The starting design is an antibody Fv modelled against a DUF5629 domain-containing protein from the Pseudomonas syringae group, with both variable domains resting on the target.

Target: MTTTPTTLLAALEATTMLEIDGLHAWDFSLGDELNVECMDGRERKVWRFSKAQVDAATFDESLQSWVINDGNADHRIICLDAFTPSDEDDSAQD

Starting design: VH: EVQLQESGPGLVKPSQSLSLTCTVTGYSITSEHNWNWLRQLPGNKLEWMGYINFRGIIRYNPSLKRRISITRDTSKNQFFLQLNSVTTEDTATYYCARRHQGRAGAFDYWGQGTSVTVSS VL: DIQMTQTTSSLSASLGDRVTISCRASQDILSFLNWYQQKPDGTVKLLIYYAFNLQSGVPSRFSGSGSGTDYSLTISNLDQDDIATYFCQQNFLGPITFGGGTKLEIK

Computed backbone of the complex, before any changes:
């Protein structure tokens, strides 16, 4: 993710790495639900978000992060990209 | 089971283009994950070259960005490497591999590898 | 770019031995480290992902350890089938990078 994403789902489809609440996710999946798994020290943490919750997520321009609610609390997702794409050169290949 | 297989010419003349095909069976390249090219240069030097992901988003290693092109044909479940203006320093074994979206971005399936020599 | 260093390029051991192969990152990679086996014929397979997790179908005598910048692959009860070159790879930030490999031979 480099600039202004349109939806959280589009950002998740483009990313190879994400953070949730400051923790790097070693695993995530985009099935019927978004599942995210991190290690916080020795503690395994797992988040599950429904499709509706993913669709309702909003982008915070000032912090360059997504805000998603799990029904109880807001969480912040950053969709990290291991490489910065060149918008002019790379988008012609599909 | 997911299988990847490289194909293409094994000998390329300097200043020409290297073109390789990766054929994927047992999994659709549009379903998930990143579809990668790598090469192993002399001295066991593994280099990630770039990928095209399941949505068609392309990323290249900056070291190759001006010479590399990765494309796909989703109807054939294939993706392609083109490396332009090759020199003898591009002599390597070339691999295609699937990079899992999770699992710490591991390359969980590799092709057999194909040897490419760049010489006159 | 994150540099991955395997200072031992070649290792010789006896059948049944326990060997440890080291990998060092130029910065903390938060266990985003994977291990691969390359057989003499050039075929490559994933052994360990996220520093510790054994890939399906890999014998349990392979294990991973480490944290921060220092990681290790341990092969217990060394078998003839383990003749190979072993690579570490980081997937934390920047372009994906590999270690230089450690070639394992049996005496």
């Amino acid at each position: 993710m480099t600039t202004t994403p349109t939806t959280l789902l589009a950002a998740l489809e483009a990313t190879t790495m994400l953070e949730i609440d400051g923790l790097h996710a070693w695993d995530f999946s985009l099935g019927d639900e978004l599942n995210v798994e991190c290690m916080d020290g020795r503690e395994r943490k797992v988040w599950r978000f429904s499709k509706a919750q993913v669709d309702a997520a909003t982008f915070d321009e000032s912090l360059q992060s997504w805000v998603i609610n799990d029904g109880n609390a807001d969480h912040r997702i950053i969709c990290l990209d291991a490489f910065t794409p060149s918008d002019e050169d790379d988008s012609a290949q599909d | 089971e997911v299988q990847l297989q490289e194909s293409g010419p094994g000998l390329v003349k300097p200043s020409q283009s290297l073109s390789l095909t990766c054929t994927v069976t047992g999994y659709s390249i549009t379903s998930e994950h990143n579809w990668n090219w790598l090469r192993q240069l002399p001295g066991n030097k593994l280099e990630w070259m770039g990928y095209i992901n399941f949505r068609g988003i392309i990323r290249y290693n900056p070291s190759l960005k001006r010479r590399i092109s990765i494309t796909r044909d989703t109807s054939k479940n294939q993706f392609f490497l083109q490396l332009n203006s090759v020199t003898t320093e591009d002599t390597a074994t070339y691999y295609c591999a699937r990079r899992h979206q999770g699992r710490a971005g591991a390359f969980d399936y590799w092709g057999q590898g194909t040897s490419v020599t760049v010489s006159s | 770019d994150i540099q991955m260093t395997q200072t031992t390029s070649s290792l010789s051991a006896s059948l049944g031995d326990r060997v440890t192969i080291s990998c060092r990152a130029s910065q903390d990679i938060l266990s985003f480290l994977n291990w691969y086996q390359q057989k003499p014929d050039g075929t490559v397979k994933l052994l360990i992902y996220y520093a510790f997790n054994l890939q399906s179908g890999v014998p349990s005598r392979f294990s991973g350890s480490g944290s921060g910048t220092d990681y290790s692959l341990t092969i217990s009860n060394l078998d003839q089938d383990d003749i190979a070159t072993y690579f570490c790879q980081q997937n934390f930030l920047g372009p994906i990078t590999f270690g230089g490999g450690t070639k394992l031979e049996i005496k």

Binder residues carry the prefix VH or VL and are numbered sequentially along each chain; unprefixed residues belong to the target. CDR-H2 lies against the helical residues E13 and A14, while CDR-H3 pairs its backbone with the strand at W26. VL aromatics cover M17, H24, W26 and M39, and CDR-L3 meets the loop at A82. All structures and outcomes here are computed, with no experimental test behind them.

## Design 1: CDR-H2

VH I57M/R59F replaces an isoleucine resting on A14 and an arginine that pairs with D81 and leans on F83. The modelled interaction gets far weaker, and no reliable pose emerges. Phenylalanine cannot supply the salt bridge, a plausible cost, although either substitution could be responsible.

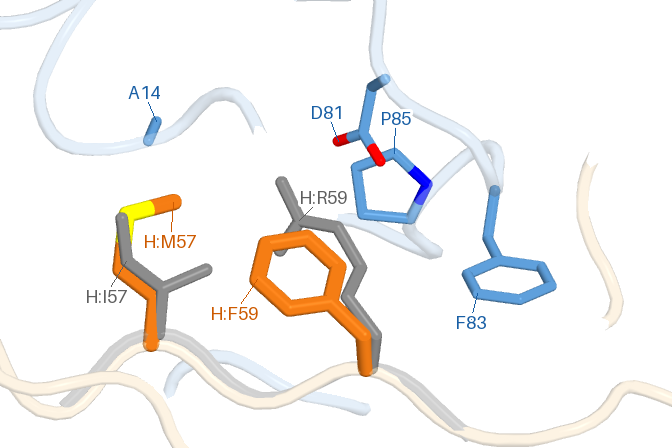
VH I57M/R59F laid onto the earlier pose near A14, D81 and F83, with old side chains gray, new ones orange and target residues blue. Throughout, dashed lines are the polar contacts of just the one model drawn; the text goes by what most predictions agree on, which may be fewer bonds.

## Design 2: CDR-H2

VH N53T changes an asparagine that hydrogen-bonds to the E13 backbone. This alone is predicted to weaken binding greatly, leaving the complex uncertain. The shorter, β-branched threonine probably cannot reach the same partner.

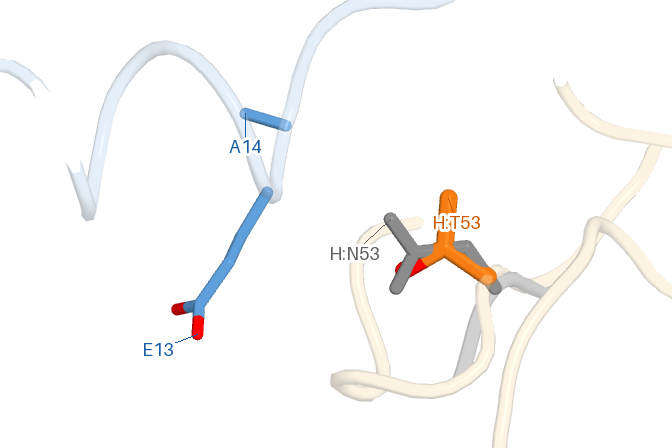
VH N53T overlaid on the earlier pose beside E13 and A14.

## Design 3: CDR-H2, H3 and L2

VH R59I/R103N alters the partner of D81 and a residue whose backbone pairs with W26, while VL Y50H changes a ring lying on W26 and M39. The result is a much poorer predicted binder, with no dependable placement. Losing the charge opposite D81 is again one possible cause.

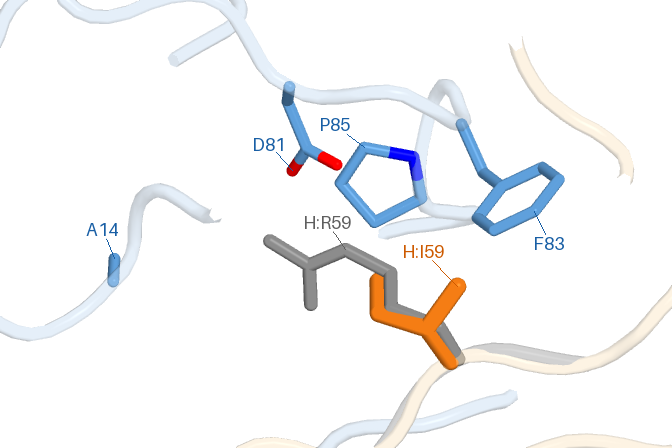
VH R59I overlaid on the earlier pose near D81 and F83.

## Design 4: CDR-H2 and L3

VH N53I and VL G94T replace residues bonded to the target backbone at E13 and A82, respectively. The predicted effect is strongly negative, and the pose is unresolved. Isoleucine has no side-chain hydrogen-bonding group, and threonine may distort a loop shape that glycine allows.

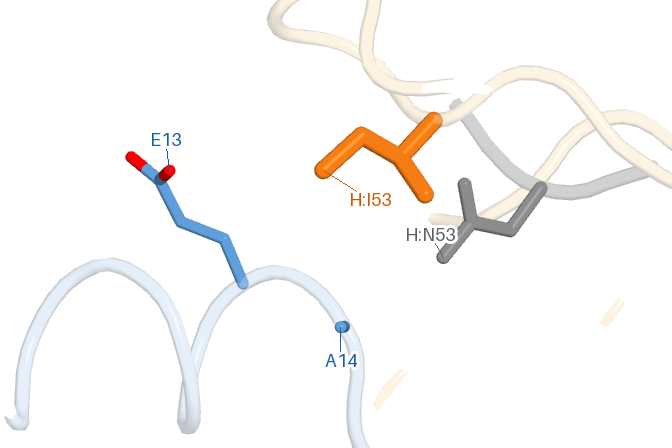
VH N53I beside E13 and A14.

## Design 5: CDR-L3

VL P95G removes a proline that only grazes A82 and F83. The substitution is predicted to strengthen binding and enters the parent sequence, the best so far and the basis for further designs. The glycine backbone hydrogen-bonds to that of A82, and VL L93 now settles against M17 and L80. Proline lacks an amide hydrogen and restricts the backbone, so its removal probably frees a donor and lets the loop fit more closely.

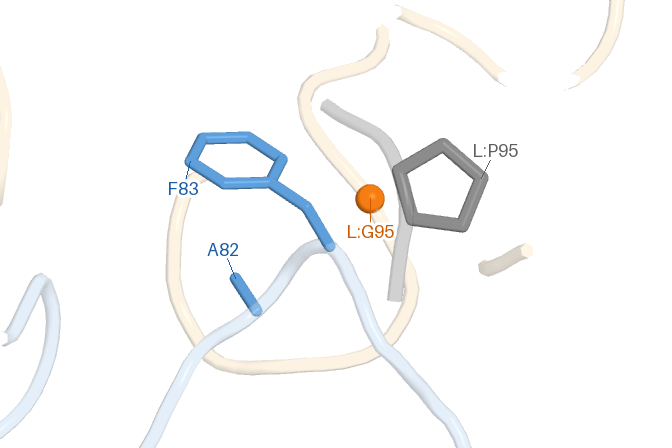
VL P95G beside A82 and F83.

## Design 6: CDR-L1

VL F32W enlarges a ring that contacts M17, H24, A25 and W26. This design is inferior by the score. Tryptophan keeps the same partners and VL F92 gains contact with M17, so the contacts do not explain the decline.

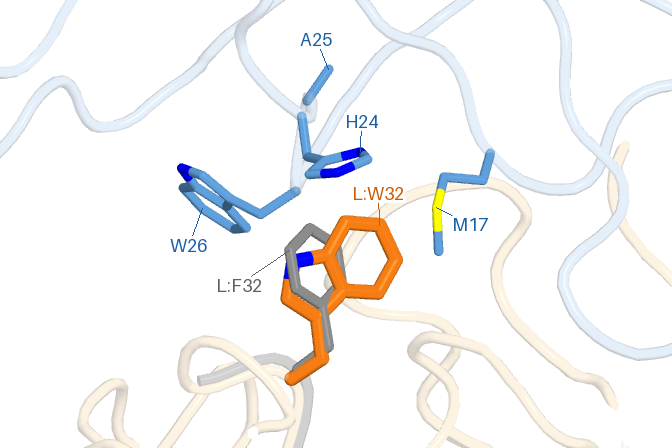
VL F32W among M17, H24, A25 and W26.

## Design 7: CDR-H2

VH F54L/R55L replaces two side chains lying against E13, the arginine also forming a salt bridge to it. Predicted binding weakens sharply. Both leucines merely brush the helix, VH N53 loses its hydrogen bond and VH Y51 leaves T16. A new salt bridge from VH K65 to D89 apparently cannot offset the loosening around E13.

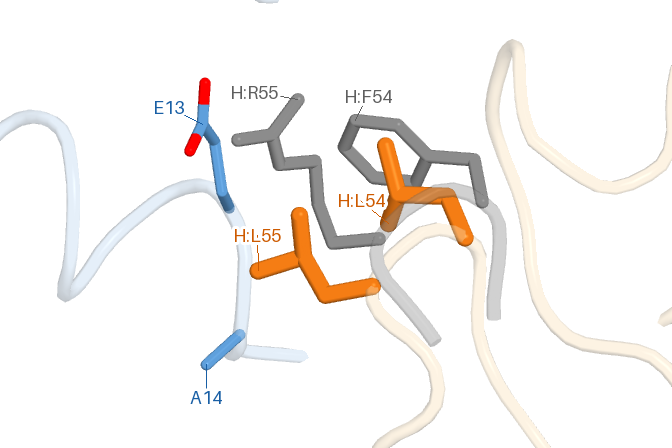
VH F54L/R55L beside E13 and A14.

## Design 8: CDR-L1

VL L30I moves the branch point of a side chain touching H24. The modelled interaction is essentially unchanged, and the parent sequence keeps leucine. Isoleucine makes the same contact, suggesting that either shape serves.

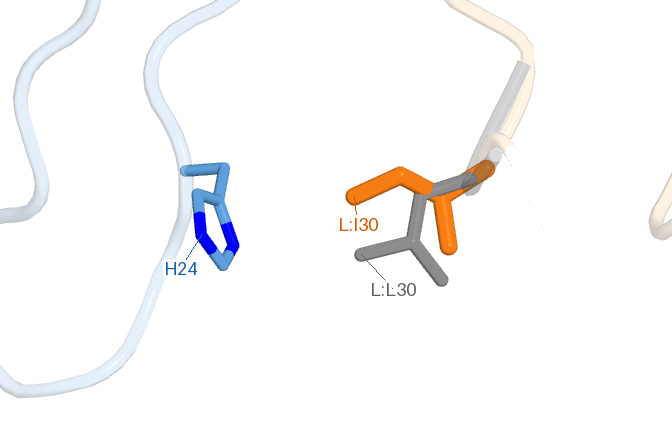
VL L30I next to H24.

## Design 9: CDR-H2, H3 and L3

VH F54N/Q101M accompanies VL F92G. The VH phenylalanine touches E13, the glutamine bonds to the L12 backbone and rests on F28, and the VL phenylalanine covers H24. The design is far inferior by the score and has no trustworthy pose. Removing two rings and a polar amide together may strip away too much of the interface.

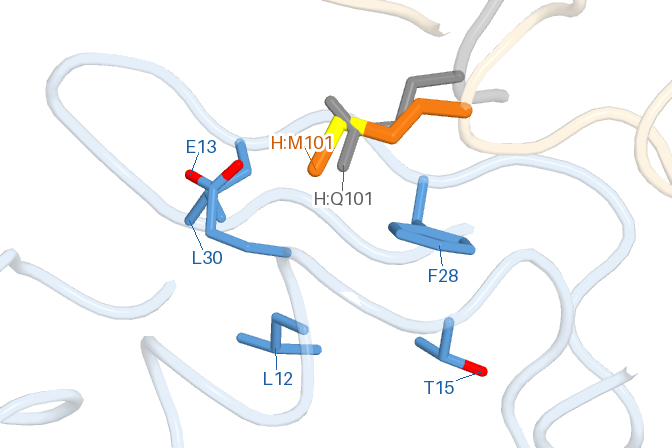
VH Q101M near L12, E13 and F28.

## Design 10: CDR-H1, H2 and L3

VH E32L/R59H changes a glutamate skirting S29 and L30 and the arginine paired with D81; VL F92I replaces a ring on H24. Together they are predicted to weaken binding severely. No clear pose results, but histidine, shorter and mostly neutral, is probably a poor partner for D81.

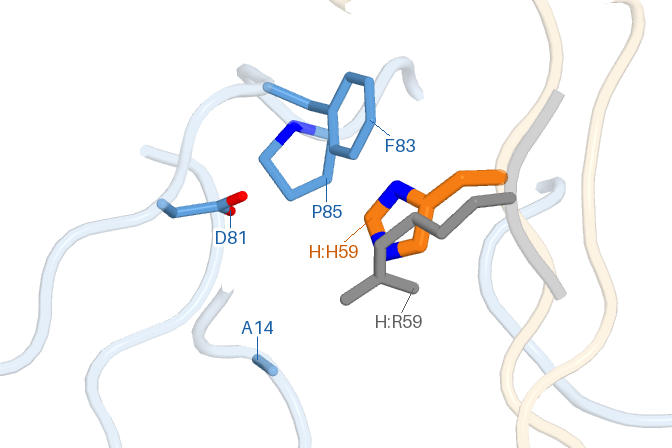
VH R59H near D81 and F83.

## Design 11: CDR-H3 and L3

VH Q101W/R103F replaces the glutamine at L12 and F28 and the arginine whose backbone bonds to W26 and D27. VL L93R changes the leucine on M17 and L80. The modelled interaction becomes much weaker, and its geometry is uncertain. Charge on a nonpolar patch and bulky rings in CDR-H3 are both plausible causes.

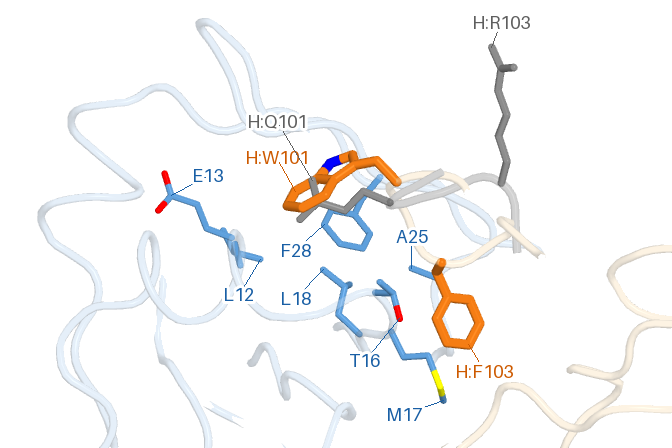
VH Q101W/R103F near L12, M17, A25 and F28.

## Design 12: CDR-H1 and L3

VH E32D shortens a side chain at the fringe of S29 and L30, and VL N91G removes one that brushes M17 and A82. The pair gives a better predicted binder and joins the parent sequence. The aspartate has no lasting target contact, the glycine only skims M17, and VH R99 leaves T16. These contacts offer no explanation for the gain.

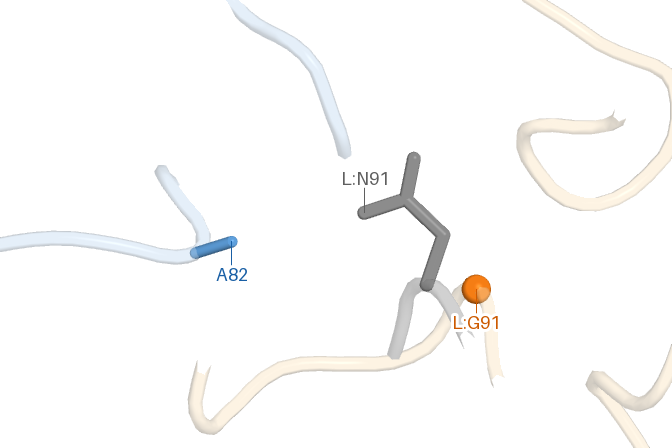
VL N91G near A82.

## Design 13: VL framework

VL Y49W expands a ring resting on W26. The predicted effect is negative. Tryptophan keeps that contact and VH R103 even gains a salt bridge with D27, leaving the cause unclear.

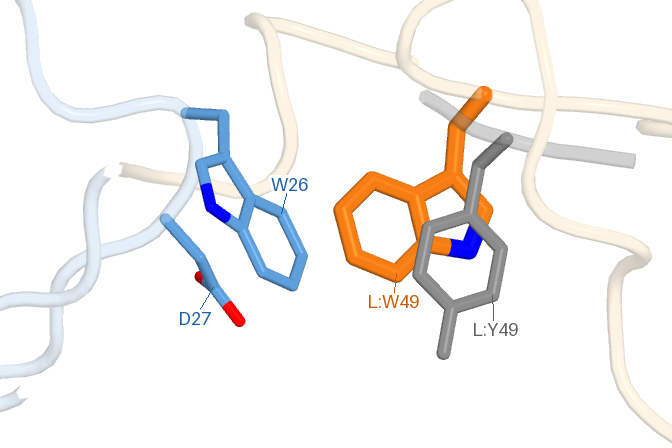
VL Y49W beside W26 and D27.

## Design 14: CDR-H2 and L3

VH F54I changes the ring on E13, and VL G95H replaces a glycine bonded to the A82 backbone. This is a far poorer predicted binder. The isoleucine makes no stable contact, and the histidine trades the backbone bond for contact with F83. VH P62 leaves F83 and VL L93 leaves L80, suggesting that the added bulk unsettles the fit around CDR-L3.

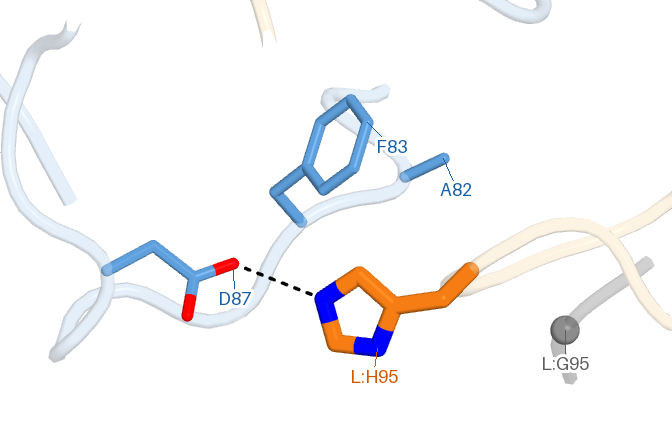
VL G95H near A82, F83 and D87.

## Design 15: CDR-H2

VH N53K/F54H alters both the hydrogen-bonding amide and the ring at E13. The modelled interaction gets weaker. Lysine reaches the backbones of E13 and T15, but histidine scarcely meets E13 and VH Q101 loses its bond to L12. Those losses may outweigh what lysine adds.

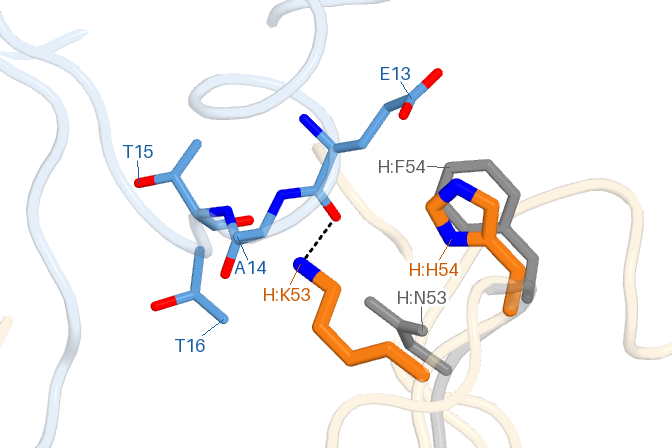
VH N53K/F54H along E13, A14, T15 and T16.

## Design 16: CDR-H3 and L2

VH G102F/R103H replaces a glycine lightly touching W26, D27 and F28, and its neighbour whose backbone bonds to that strand. VL Y50F removes the hydroxyl from the ring on W26 and M39. Predicted binding falls steeply, with no credible pose. A large side chain in place of glycine could disrupt the backbone pairing.

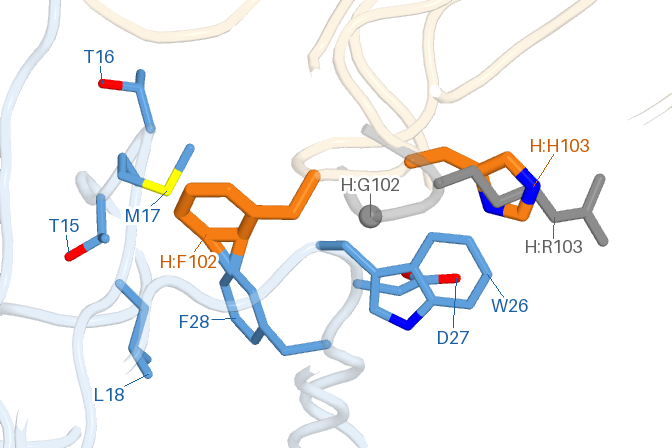
VH G102F/R103H near W26, D27 and F28.

## Design 17: CDR-H1, H2 and H3

VH N34S/F54R/Q101R changes an asparagine grazing T16, the ring on E13, and the glutamine at L12 and F28. The combination is superior by the score and becomes the parent sequence. Both arginines form salt bridges with E13; VH R54 also bonds to the L30 backbone, and VH R101 lies against F28 and S29. The serine has no persistent target contact. Charge complementarity is a likely reason for the gain, though no substitution is tested alone.

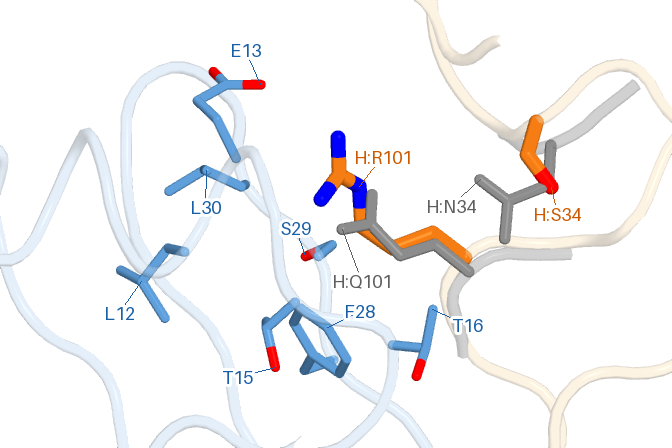
VH N34S/Q101R near E13, T16, F28 and S29.

## Design 18: CDR-L2

VL Y50F, now by itself, trims the ring that covers W26 and M39. The predicted effect is about neutral, and tyrosine stays. Phenylalanine keeps both contacts, so the hydroxyl seems dispensable and the VH substitutions are the likelier source of the loss in design 16.

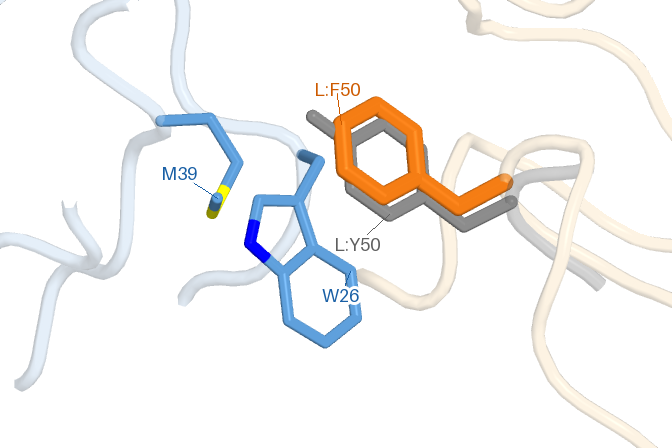
VL Y50F against W26 and M39.

## What the predictions favor

Design 17 is the best overall, a far better predicted binder than the start, with a confidently modelled interface. It carries VH E32D/N34S/F54R/Q101R and VL N91G/P95G.

Final design: VH: EVQLQESGPGLVKPSQSLSLTCTVTGYSITSDHSWNWLRQLPGNKLEWMGYINRRGIIRYNPSLKRRISITRDTSKNQFFLQLNSVTTEDTATYYCARRHRGRAGAFDYWGQGTSVTVSS VL: DIQMTQTTSSLSASLGDRVTISCRASQDILSFLNWYQQKPDGTVKLLIYYAFNLQSGVPSRFSGSGSGTDYSLTISNLDQDDIATYFCQQGFLGGITFGGGTKLEIK

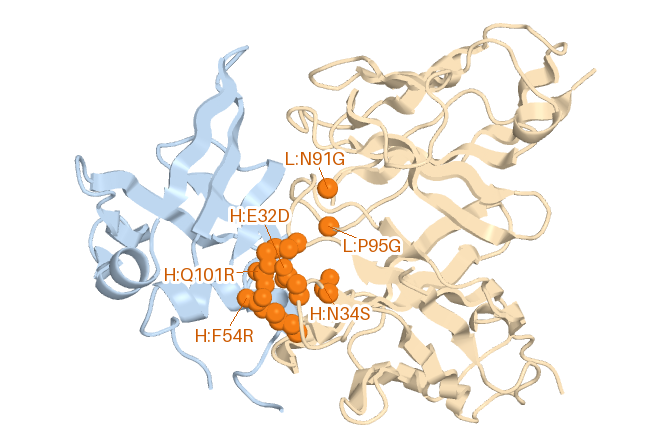
The final complex, with the target pale blue, the binder pale orange and side chains that differ from the start as orange spheres.

The predictions favor positive charge opposite the target's acids: arginines at VH 54, 55 and 101 around E13, and VH R59 facing D81. They also favor backbone hydrogen bonding, from the VH N53 side chain to E13, from the main chain of VH R103 and VH A104 to W26, and from glycines at VL 94 and 95 to A82. The surface around M17, H24, W26 and L80 suits aromatic rings at VL 32, 49, 50 and 92, with aliphatic side chains at VL 30 and 93.

Single substitutions argue against threonine at VH 53, proline at VL 95 and tryptophan at VL 32 or 49. Less certainly, because the changes come in groups, the predictions discourage removing the charge at VH 55 or 59, introducing one at VL 93, or replacing the glycines at VH 102, VL 94 and VL 95 with bulkier residues.